# Editing an antibody Fv against OBody AM3L15

The target was OBody AM3L15 from Pyrobaculum aerophilum.

Target sequence: VSPKKTHWTAEITPNLHGSEVVVAGWVAHLGDYGRVKIVKVSDREGGAAVPVYLERGKTPDHLFKVFAELSREDVVVIKGIVEAGWPVALDTGVEIFPSEIWILNKAKPLPID

Starting Fv, numbered sequentially along each chain: VH: EVQLVESGGGLVQPGGSLRLSCAASGFTSLRYAIHWVRQAPGKGLEWVGWILEFEGKTDYADSVKGRFTISADTSKNTAYLQMNSLRAEDTAVYYCARGEGLRFYWGQGTLVTVSS VL: DIQMTQSPSSLSASVGDRVTITCRASQDINIRLAWYQQKPGKAPKLLIYSATRLESGVPSRFSGSGSGTDFTLTISSLQPEDFATYYCQQYYSTPLTFGQGTKVEIK

In silico complex, binder last:
Amino acid sequence: VSPKKTHWTAEITPNLHGSEVVVAGWVAHLGDYGRVKIVKVSDREGGAAVPVYLERGKTPDHLFKVFAELSREDVVVIKGIVEAGWPVALDTGVEIFPSEIWILNKAKPLPID
Amino acid sequence: EVQLVESGGGLVQPGGSLRLSCAASGFTSLRYAIHWVRQAPGKGLEWVGWILEFEGKTDYADSVKGRFTISADTSKNTAYLQMNSLRAEDTAVYYCARGEGLRFYWGQGTLVTVSS
Amino acid sequence: DIQMTQSPSSLSASVGDRVTITCRASQDINIRLAWYQQKPGKAPKLLIYSATRLESGVPSRFSGSGSGTDFTLTISSLQPEDFATYYCQQYYSTPLTFGQGTKVEIK
């Protein structure tokens, strides 16, 4: 059973650094850079997506298998720790390091032109 | 123990080139950018540029754009600053700096002197 | 580019004084502002990040305030080891920019 949501994505702010949170929404973006993988989660149209970072050697290994099954628009629940230190890409200033990723609903594959 | 060590500074003539190294140790994450910051003698701090290694992204201050190149070698945990077409105003102590968690770490600096 | 303007450029103060340094950004940078202390011959030391948050190991007499464009570093009771140059720095967007510095000297 997936954990209950604790925060909307807009509530993930620097004051939560070090706190465990659960967010729920859809996959707005996936990035795969080898040892670092990124999932951005959104729970509102037009709102900022929260970046979730998977890193080899820090993130539980089984979550990389879950990442491999993700597609844009999948519905997910993610539990993790908020980190609000120096930003990786100078965009949101906060990120989540996950301990659990649940896929609640698979989106249909997007048409290819 | 977290540590950043710059090396490669020295005396070089105007128009010359020099490569600085920033050796990193004790860091547990690959996702933080490595920055270069310089300080001319008796002057304030000036950001030179950064590299975000895992994405291959770099950016530079206008004052060095086109002349300086930042790169990294993950196998050696080392970032580099290649400085070409050096000018007298590039004379400075060059620092590398990097975040990890809430901390932002600086090296000891390496002096570059551009003089005839 | 985001310009950072510090005030004053220098000040003289005695041990025990309350010291206030201001920093103004040329555009809204939210809370992405850091304060550094630098002593002669040493690398800068981070004091404050996210405008108000104290870096680990920094004495509580240091505090930061502000958001948007106007920021303040306060030393509530100046100590002998606090005579140094202080810099603000925005990390909202590249190029990252520093204020010109404020030298705090013994009166």
């Amino acid at each position: 059973v997936s954990p209950k949501k604790t925060h909307w994505t807009a509530e993930i702010t620097p004051n939560l650094h070090g706190s465990e949170v659960v967010v729920a929404g859809w996959v707005a973006h996936l990035g795969d850079y080898g040892r670092v993988k990124i999932v951005k989660v959104s729970d509102r149209e037009g709102g900022a997506a929260v970046p979730v970072y998977l890193e080899r050697g820090k993130t539980p290994d089984h979550l990389f298998k879950v990442f491999a099954e993700l597609s844009r628009e999948d519905v997910v629940v993610i539990k993790g720790i908020v980190e609000a230190g120096w930003p990786v890409a100078l965009d949101t200033g906060v990120e989540i390091f996950p301990s659990e990723i649940w896929i609640l609903n698979k989106a249909k594959p997007l048409p290819i032109d | 123990e977290v540590q950043l060590v710059e090396s490669g500074g020295g005396l070089v003539q105007p128009g010359g080139s020099l490569r600085l190294s920033c050796a990193a140790s004790g860091f547990t994450s690959l996702r933080y950018a490595i920055h270069w910051v310089r300080q001319a003698p008796g002057k304030g701090l000036e950001w030179v540029g950064w590299i975000l290694e895992f994405e291959g992204k770099t950016d530079y201050a206008d004052s060095v754009k086109g002349r300086f190149t930042i790169s990294a070698d993950t196998s050696k945990n080392t970032a580099y600053l290649q400085m070409n077409s050096l000018r007298a105003e590039d004379t400075a102590v060059y620092y590398c700096a990097r975040g990890e968690g809430l901390r932002f770490y600086w090296g000891q600096g390496t002096l570059v002197t551009v003089s005839s | 580019d985001i310009q950072m303007t510090q005030s004053p450029s220098s000040l003289s103060a005695s041990v025990g004084d309350r010291v206030t340094i201001t920093c103004r950004a040329s555009q809204d940078i939210n809370i992405r502002l850091a304060w550094y202390q630098q002593k002669p011959g040493k690398a800068p030391k981070l004091l404050i990040y996210s405008a108000t948050r104290l870096e680990s190991g920094v004495p509580s007499r240091f505090s930061g305030s502000g958001s948007g464009t106007d920021f303040t570093l306060t030393i509530s009771s100046l100590q002998p080891e606090d005579f140094a140059t202080y810099y603000c720095q925005q990390y909202y967007s590249t190029p990252l920019t520093f204020g010109q510095g404020t030298k705090v000297e013994i009166k």

All structures and binding changes here were computational predictions, not measurements.

## 1. Heavy-chain G101→Q + L102→Y

This variant underperformed the starting design, which remained the reference. In CDR-H3, G101 had grazed target E83, G85 and W86, while L102 lay against target H17. Both replacements were bulkier and may have crowded the loop, but no reliable pose emerged to confirm that.

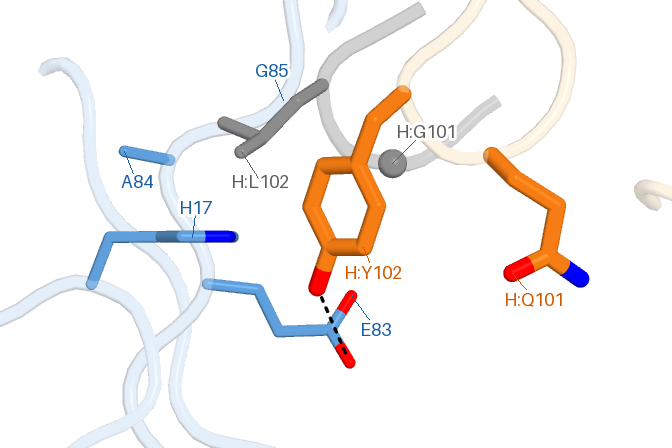
Heavy-chain G101→Q + L102→Y near target H17, E83, A84 and G85, with old side chains gray, new ones orange and target residues blue. Only one of the repeated predictions is pictured each time, with dashes for its possible hydrogen bonds; the text goes by what most predictions agree on, which may be fewer bonds.

## 2. Heavy-chain S29→N + R31→K + L52→E

These edits ranked lower and left the binding geometry uncertain. S29 had hydrogen-bonded to target E55, and R31 had formed salt bridges with target E83 and E95. Lysine kept the charge but lacked arginine's broad hydrogen-bonding head. Glutamate probably also suited target V88 less well than L52 had.

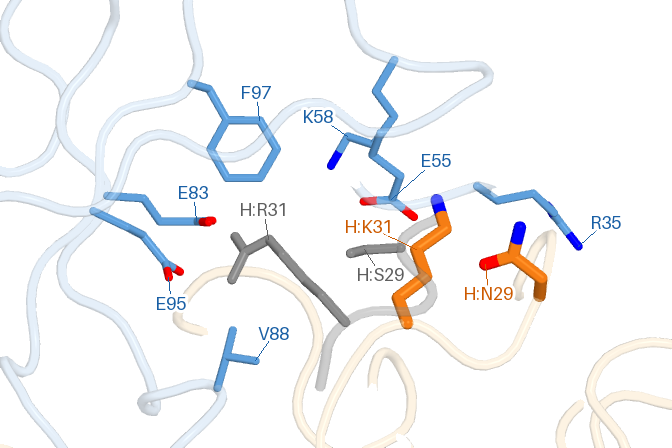
Heavy-chain S29→N + R31→K, overlaid on the earlier pose, near target E55, E83 and E95.

## 3. Heavy-chain F54→I + light-chain Y92→R

The pair underperformed in silico and could not be placed with confidence. F54, in CDR-H2, had rested on target Y33, V36 and I38, a hydrophobic patch that isoleucine may have covered less fully. Light-chain Y92 had only brushed target L90.

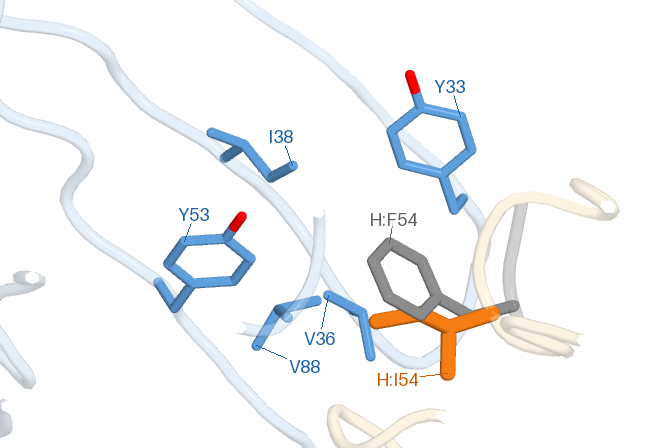
Heavy-chain F54→I, overlaid on the earlier pose, near target Y33, V36, I38 and Y53.

## 4. Heavy-chain L52→H + F104→Y + light-chain R32→E

This combination ranked far lower. Heavy-chain L52 and F104 had packed against target V88 and W86, and light-chain R32 against target G93. The edits added polarity at two hydrophobic contacts and reversed a charge. Without a trustworthy pose, the cause stayed open.

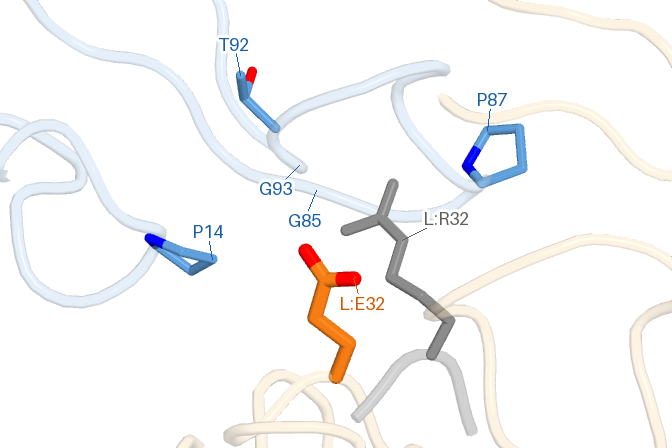
Light-chain R32→E near target P14, G85, P87 and G93.

## 5. Heavy-chain T28→I + Y32→N + F104→M

The reference outperformed this variant, whose placement was unresolved. T28 had been marginal, near target E55 and K58. The other edits removed aromatic residues: Y32, which had hydrogen-bonded to target E83, and F104, which had met target W86. Either loss could have mattered.

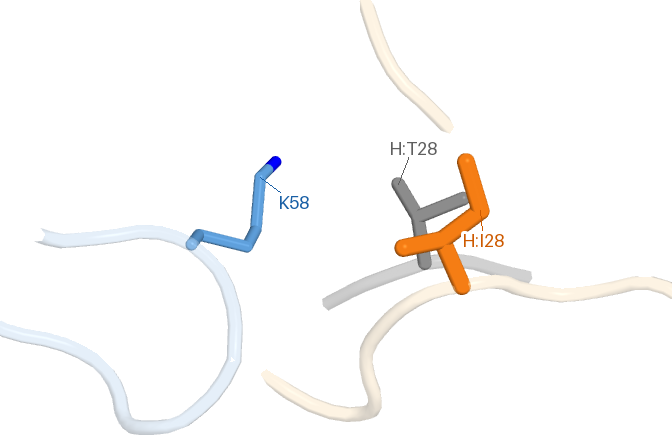
Heavy-chain T28→I, overlaid on the earlier pose, beside target K58.

## 6. Heavy-chain S29→A + G99→Y

The variant underperformed by a wide margin, with no dependable pose. Alanine removed the hydroxyl that S29 had offered target E55. G99 had made no lasting target contact, and a rigid ring at the base of CDR-H3 may have been hard to accommodate.

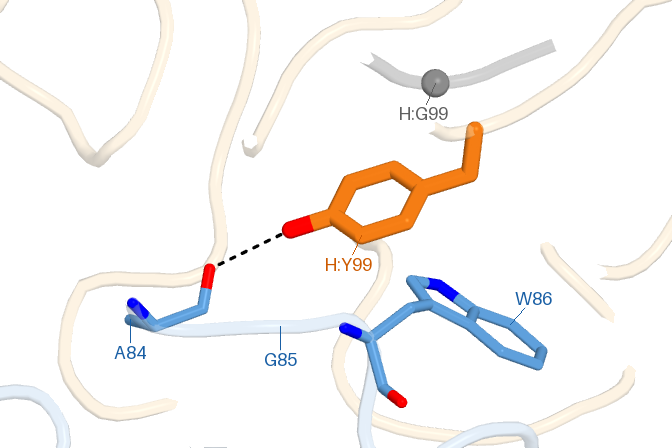
Heavy-chain G99→Y near target A84, G85 and W86.

## 7. Heavy-chain T28→N + S29→H + F104→L

These edits ranked much lower. Beside the peripheral T28, histidine replaced the small serine that had bonded to target E55, while leucine removed the ring lying against target W86. Poorer fit at either site was plausible, but the modelled complex was too uncertain to tell.

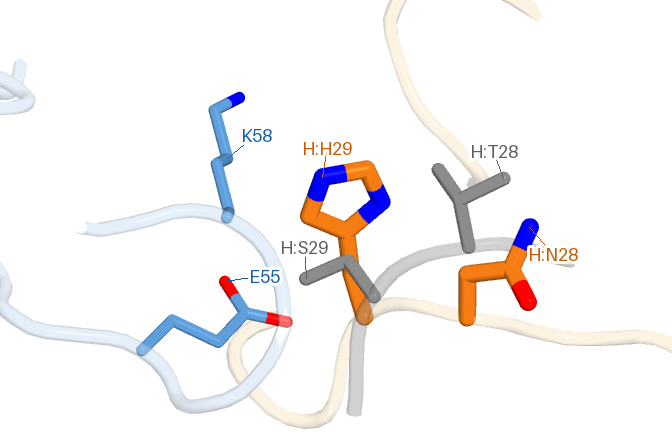
Heavy-chain T28→N + S29→H near target E55 and K58.

## 8. Heavy-chain G99→Q + L102→S + light-chain R32→L

This variant outperformed the reference and replaced it, with all three edits carried forward. Heavy-chain Q99 hydrogen-bonded to the backbone of target G85, where glycine had made no stable contact. Heavy-chain S102 traded leucine's packing on target H17 for a hydrogen bond to the target A84 backbone. Light-chain L32 settled against target P14 and A84, whereas arginine had touched target G93.

The pose shifted too. Target W86 lost heavy-chain F104 and light-chain A34 and Y36, but gained heavy-chain R31. Neutral polar groups seemed to suit the loop's exposed backbone, and leucine its nonpolar surroundings, although no edit could be credited alone.

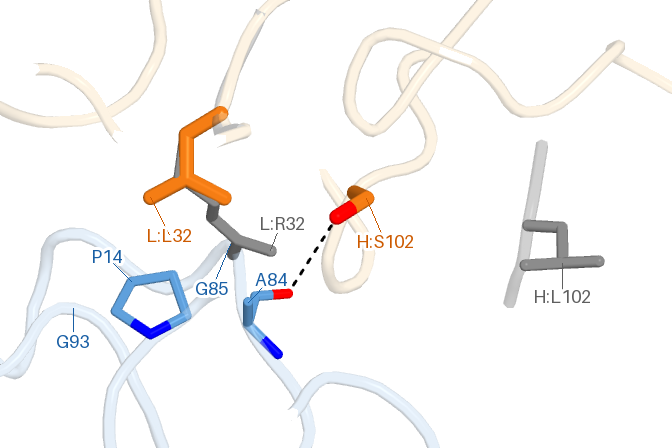
Light-chain R32→L + heavy-chain L102→S, with the old binder overlaid on the new pose, near target P14, A84, G85 and G93.

## 9. Heavy-chain F54→W + G101→F + light-chain I31→V

The result ranked below the new reference. Heavy-chain W54 kept target Y33 and Y53 and reached W86, but gave up V36 and I38. Heavy-chain F101 packed against target E83, W86 and E95, where glycine had hardly touched the surface, and heavy-chain R31 lost target W86. Light-chain V31 retained target P14. The larger rings may have displaced useful contacts.

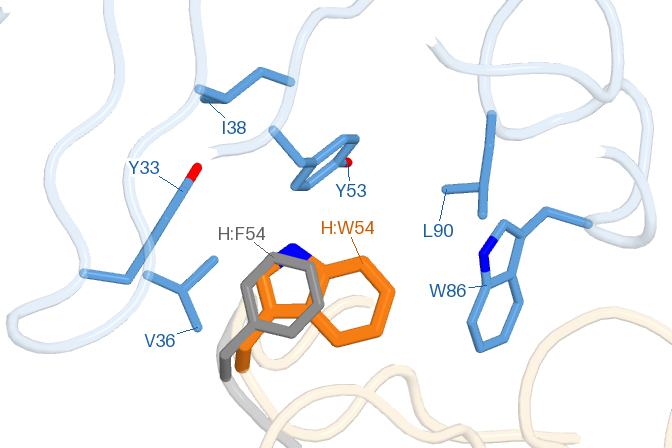
Heavy-chain F54→W among target Y33, V36, I38, Y53 and W86.

## 10. Heavy-chain Q99→R + E100→D

This pair underperformed in silico. R99 lost glutamine's hydrogen bond to target G85 and only skimmed target W86, while the shorter D100 lost glutamate's faint contact with W86. As the pose moved, heavy-chain R31 left target V36 and W86. New hydrogen bonds to target K58 and E83 apparently did not compensate.

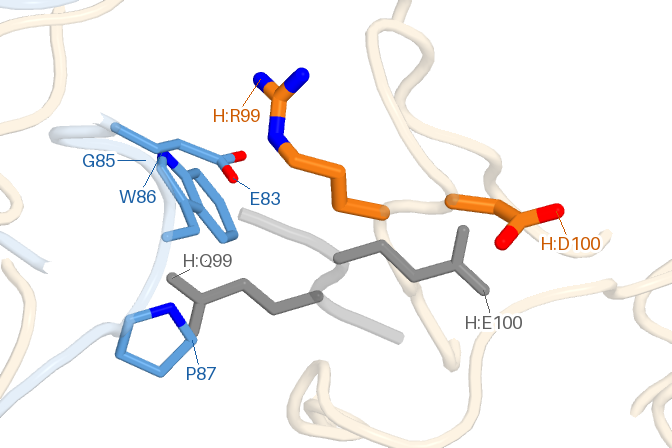
Heavy-chain Q99→R + E100→D near target E83, G85, W86 and P87.

## 11. Heavy-chain L30→G + light-chain L32→V

The variant ranked lower. Heavy-chain G30 preserved the backbone hydrogen bond to target E55 but lost leucine's packing against target R35 and E55. Neighbouring R31 also lost its salt bridge to target E55. Light-chain V32 still reached target P14, but no longer A84. Together, these changes suggested that side-chain length mattered.

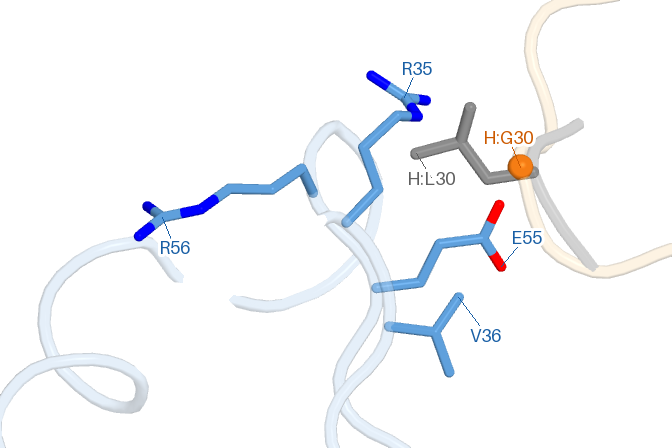
Heavy-chain L30→G near target R35, V36, E55 and R56.

## 12. Heavy-chain Q99→G + light-chain N30→V + I31→P

The reference far outperformed this variant. Restoring glycine removed the hydrogen bond to target G85. Light-chain V30 kept target P14 and added N15, but P31 only grazed the P14 that isoleucine had packed against. The pose shifted, and target W86 regained heavy-chain F104 while losing heavy-chain R31. Both the missing bond and proline's constraint on CDR-L1 could have contributed.

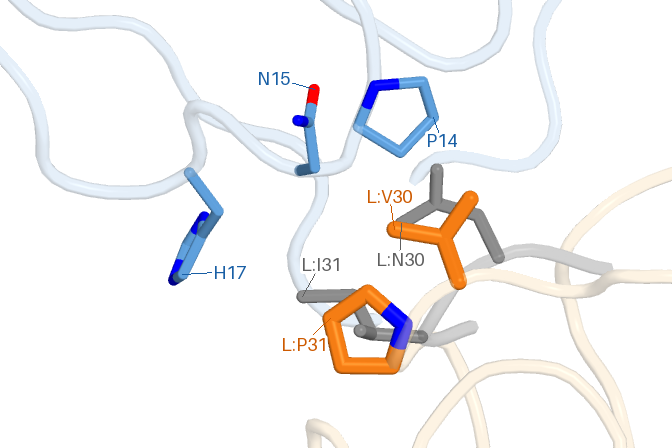
Light-chain N30→V + I31→P near target P14, N15 and H17.

## 13. Heavy-chain Y32→L + Q99→E + light-chain N30→F

This set ranked far lower and yielded no credible pose. Heavy-chain Y32 had lightly touched target W86, and light-chain N30 had packed on target P14. Unlike glutamine, a charged glutamate could not donate a hydrogen bond to the target G85 backbone, which offered one possible explanation.

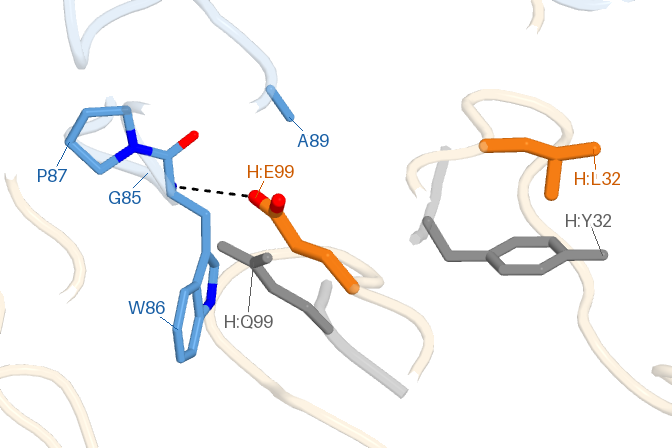
Heavy-chain Y32→L + Q99→E near target G85, W86, P87 and A89.

## 14. Heavy-chain E55→M + light-chain P95→R

This variant ranked higher and became the reference, keeping both edits. Heavy-chain M55 packed against target Y33 as glutamate had, perhaps giving the ring a more suitable, uncharged partner. Light-chain position 95 had no persistent target contact before or after. However, adjacent T94 gained packing on target P87 and L90, so removing proline may have let CDR-L3 adjust. The two effects were not separated.

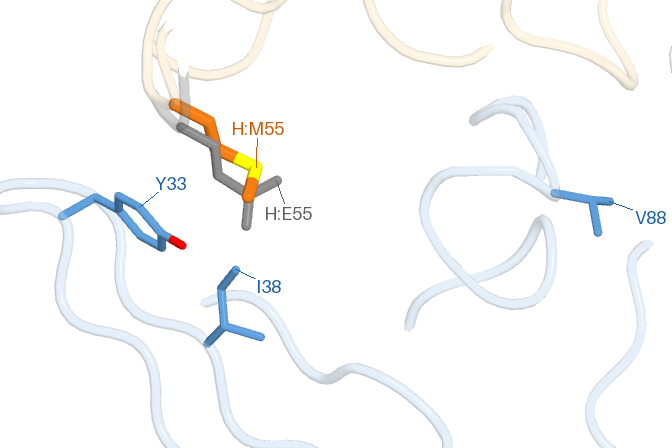
Heavy-chain E55→M near target Y33, I38 and V88.

## 15. Heavy-chain A33→V + Q99→R

These edits underperformed badly. V33 packed against target P87, where alanine had merely brushed W86, and R99 retained the hydrogen bond to the target G85 backbone. Heavy-chain R31 lost target V36, but the contacts did little to explain so large a drop.

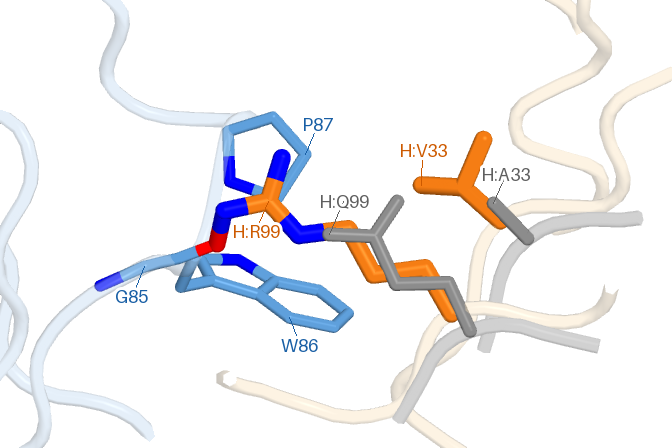
Heavy-chain A33→V + Q99→R near target G85, W86 and P87.

## 16. Heavy-chain Y32→R + F54→S

The variant ranked well below the reference, a large setback. R32 lost tyrosine's light contact with target W86. S54 kept target V36 but gave up Y33 and Y53, probably leaving that aromatic patch poorly covered even though heavy-chain M55 gained target I38.

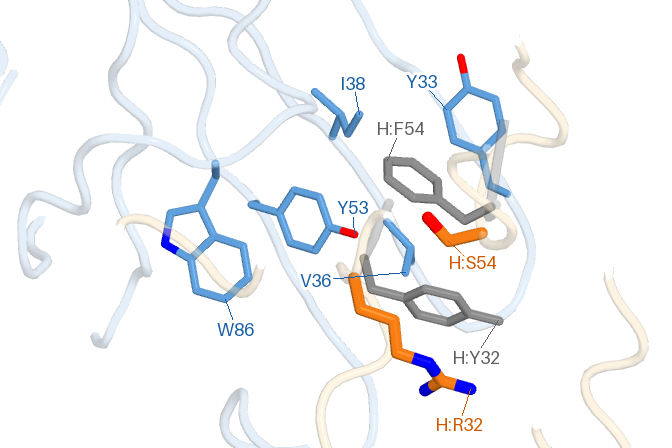
Heavy-chain Y32→R + F54→S near target Y33, V36, Y53 and W86.

## What the predictions favored

Variant 14 was the best overall and far outperformed the start in silico, with a moderately confident predicted interface. It carried heavy-chain E55→M + G99→Q + L102→S and light-chain R32→L + P95→R.

Final sequence: VH: EVQLVESGGGLVQPGGSLRLSCAASGFTSLRYAIHWVRQAPGKGLEWVGWILEFMGKTDYADSVKGRFTISADTSKNTAYLQMNSLRAEDTAVYYCARQEGSRFYWGQGTLVTVSS VL: DIQMTQSPSSLSASVGDRVTITCRASQDINILLAWYQQKPGKAPKLLIYSATRLESGVPSRFSGSGSGTDFTLTISSLQPEDFATYYCQQYYSTRLTFGQGTKVEIK

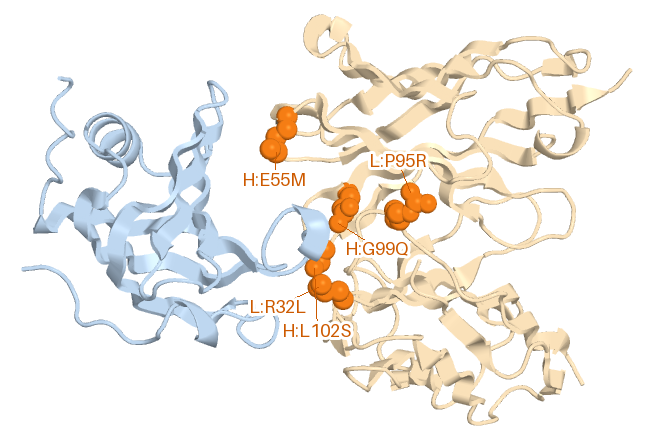
The final complex, with the target pale blue, the binder pale orange and the changed side chains as orange spheres.

Because every variant combined edits, these preferences remained inferences. On the heavy chain, the predictions favored R31 against target E55, E83 and E95, supported by a small hydrogen-bonding S29 and a hydrophobic L30. Target Y33 suited F54 and M55, with the phenylalanine also covering target V36 and Y53. Neutral, polar Q99 and S102 suited the backbone of target G85 and A84.

Target W86 through L90 drew mostly nonpolar packing from heavy-chain W50 and L52 and light-chain Y92 and T94. Target P14 was covered by light-chain N30 and I31, and leucine was the favored residue at neighbouring position 32.

The predictions argued against resizing heavy-chain F54, replacing R31, trimming L30, adding bulk at 101, or putting a charge or ring at 99. Keeping an individual hydrogen bond or adding a contact did not guarantee a higher rank.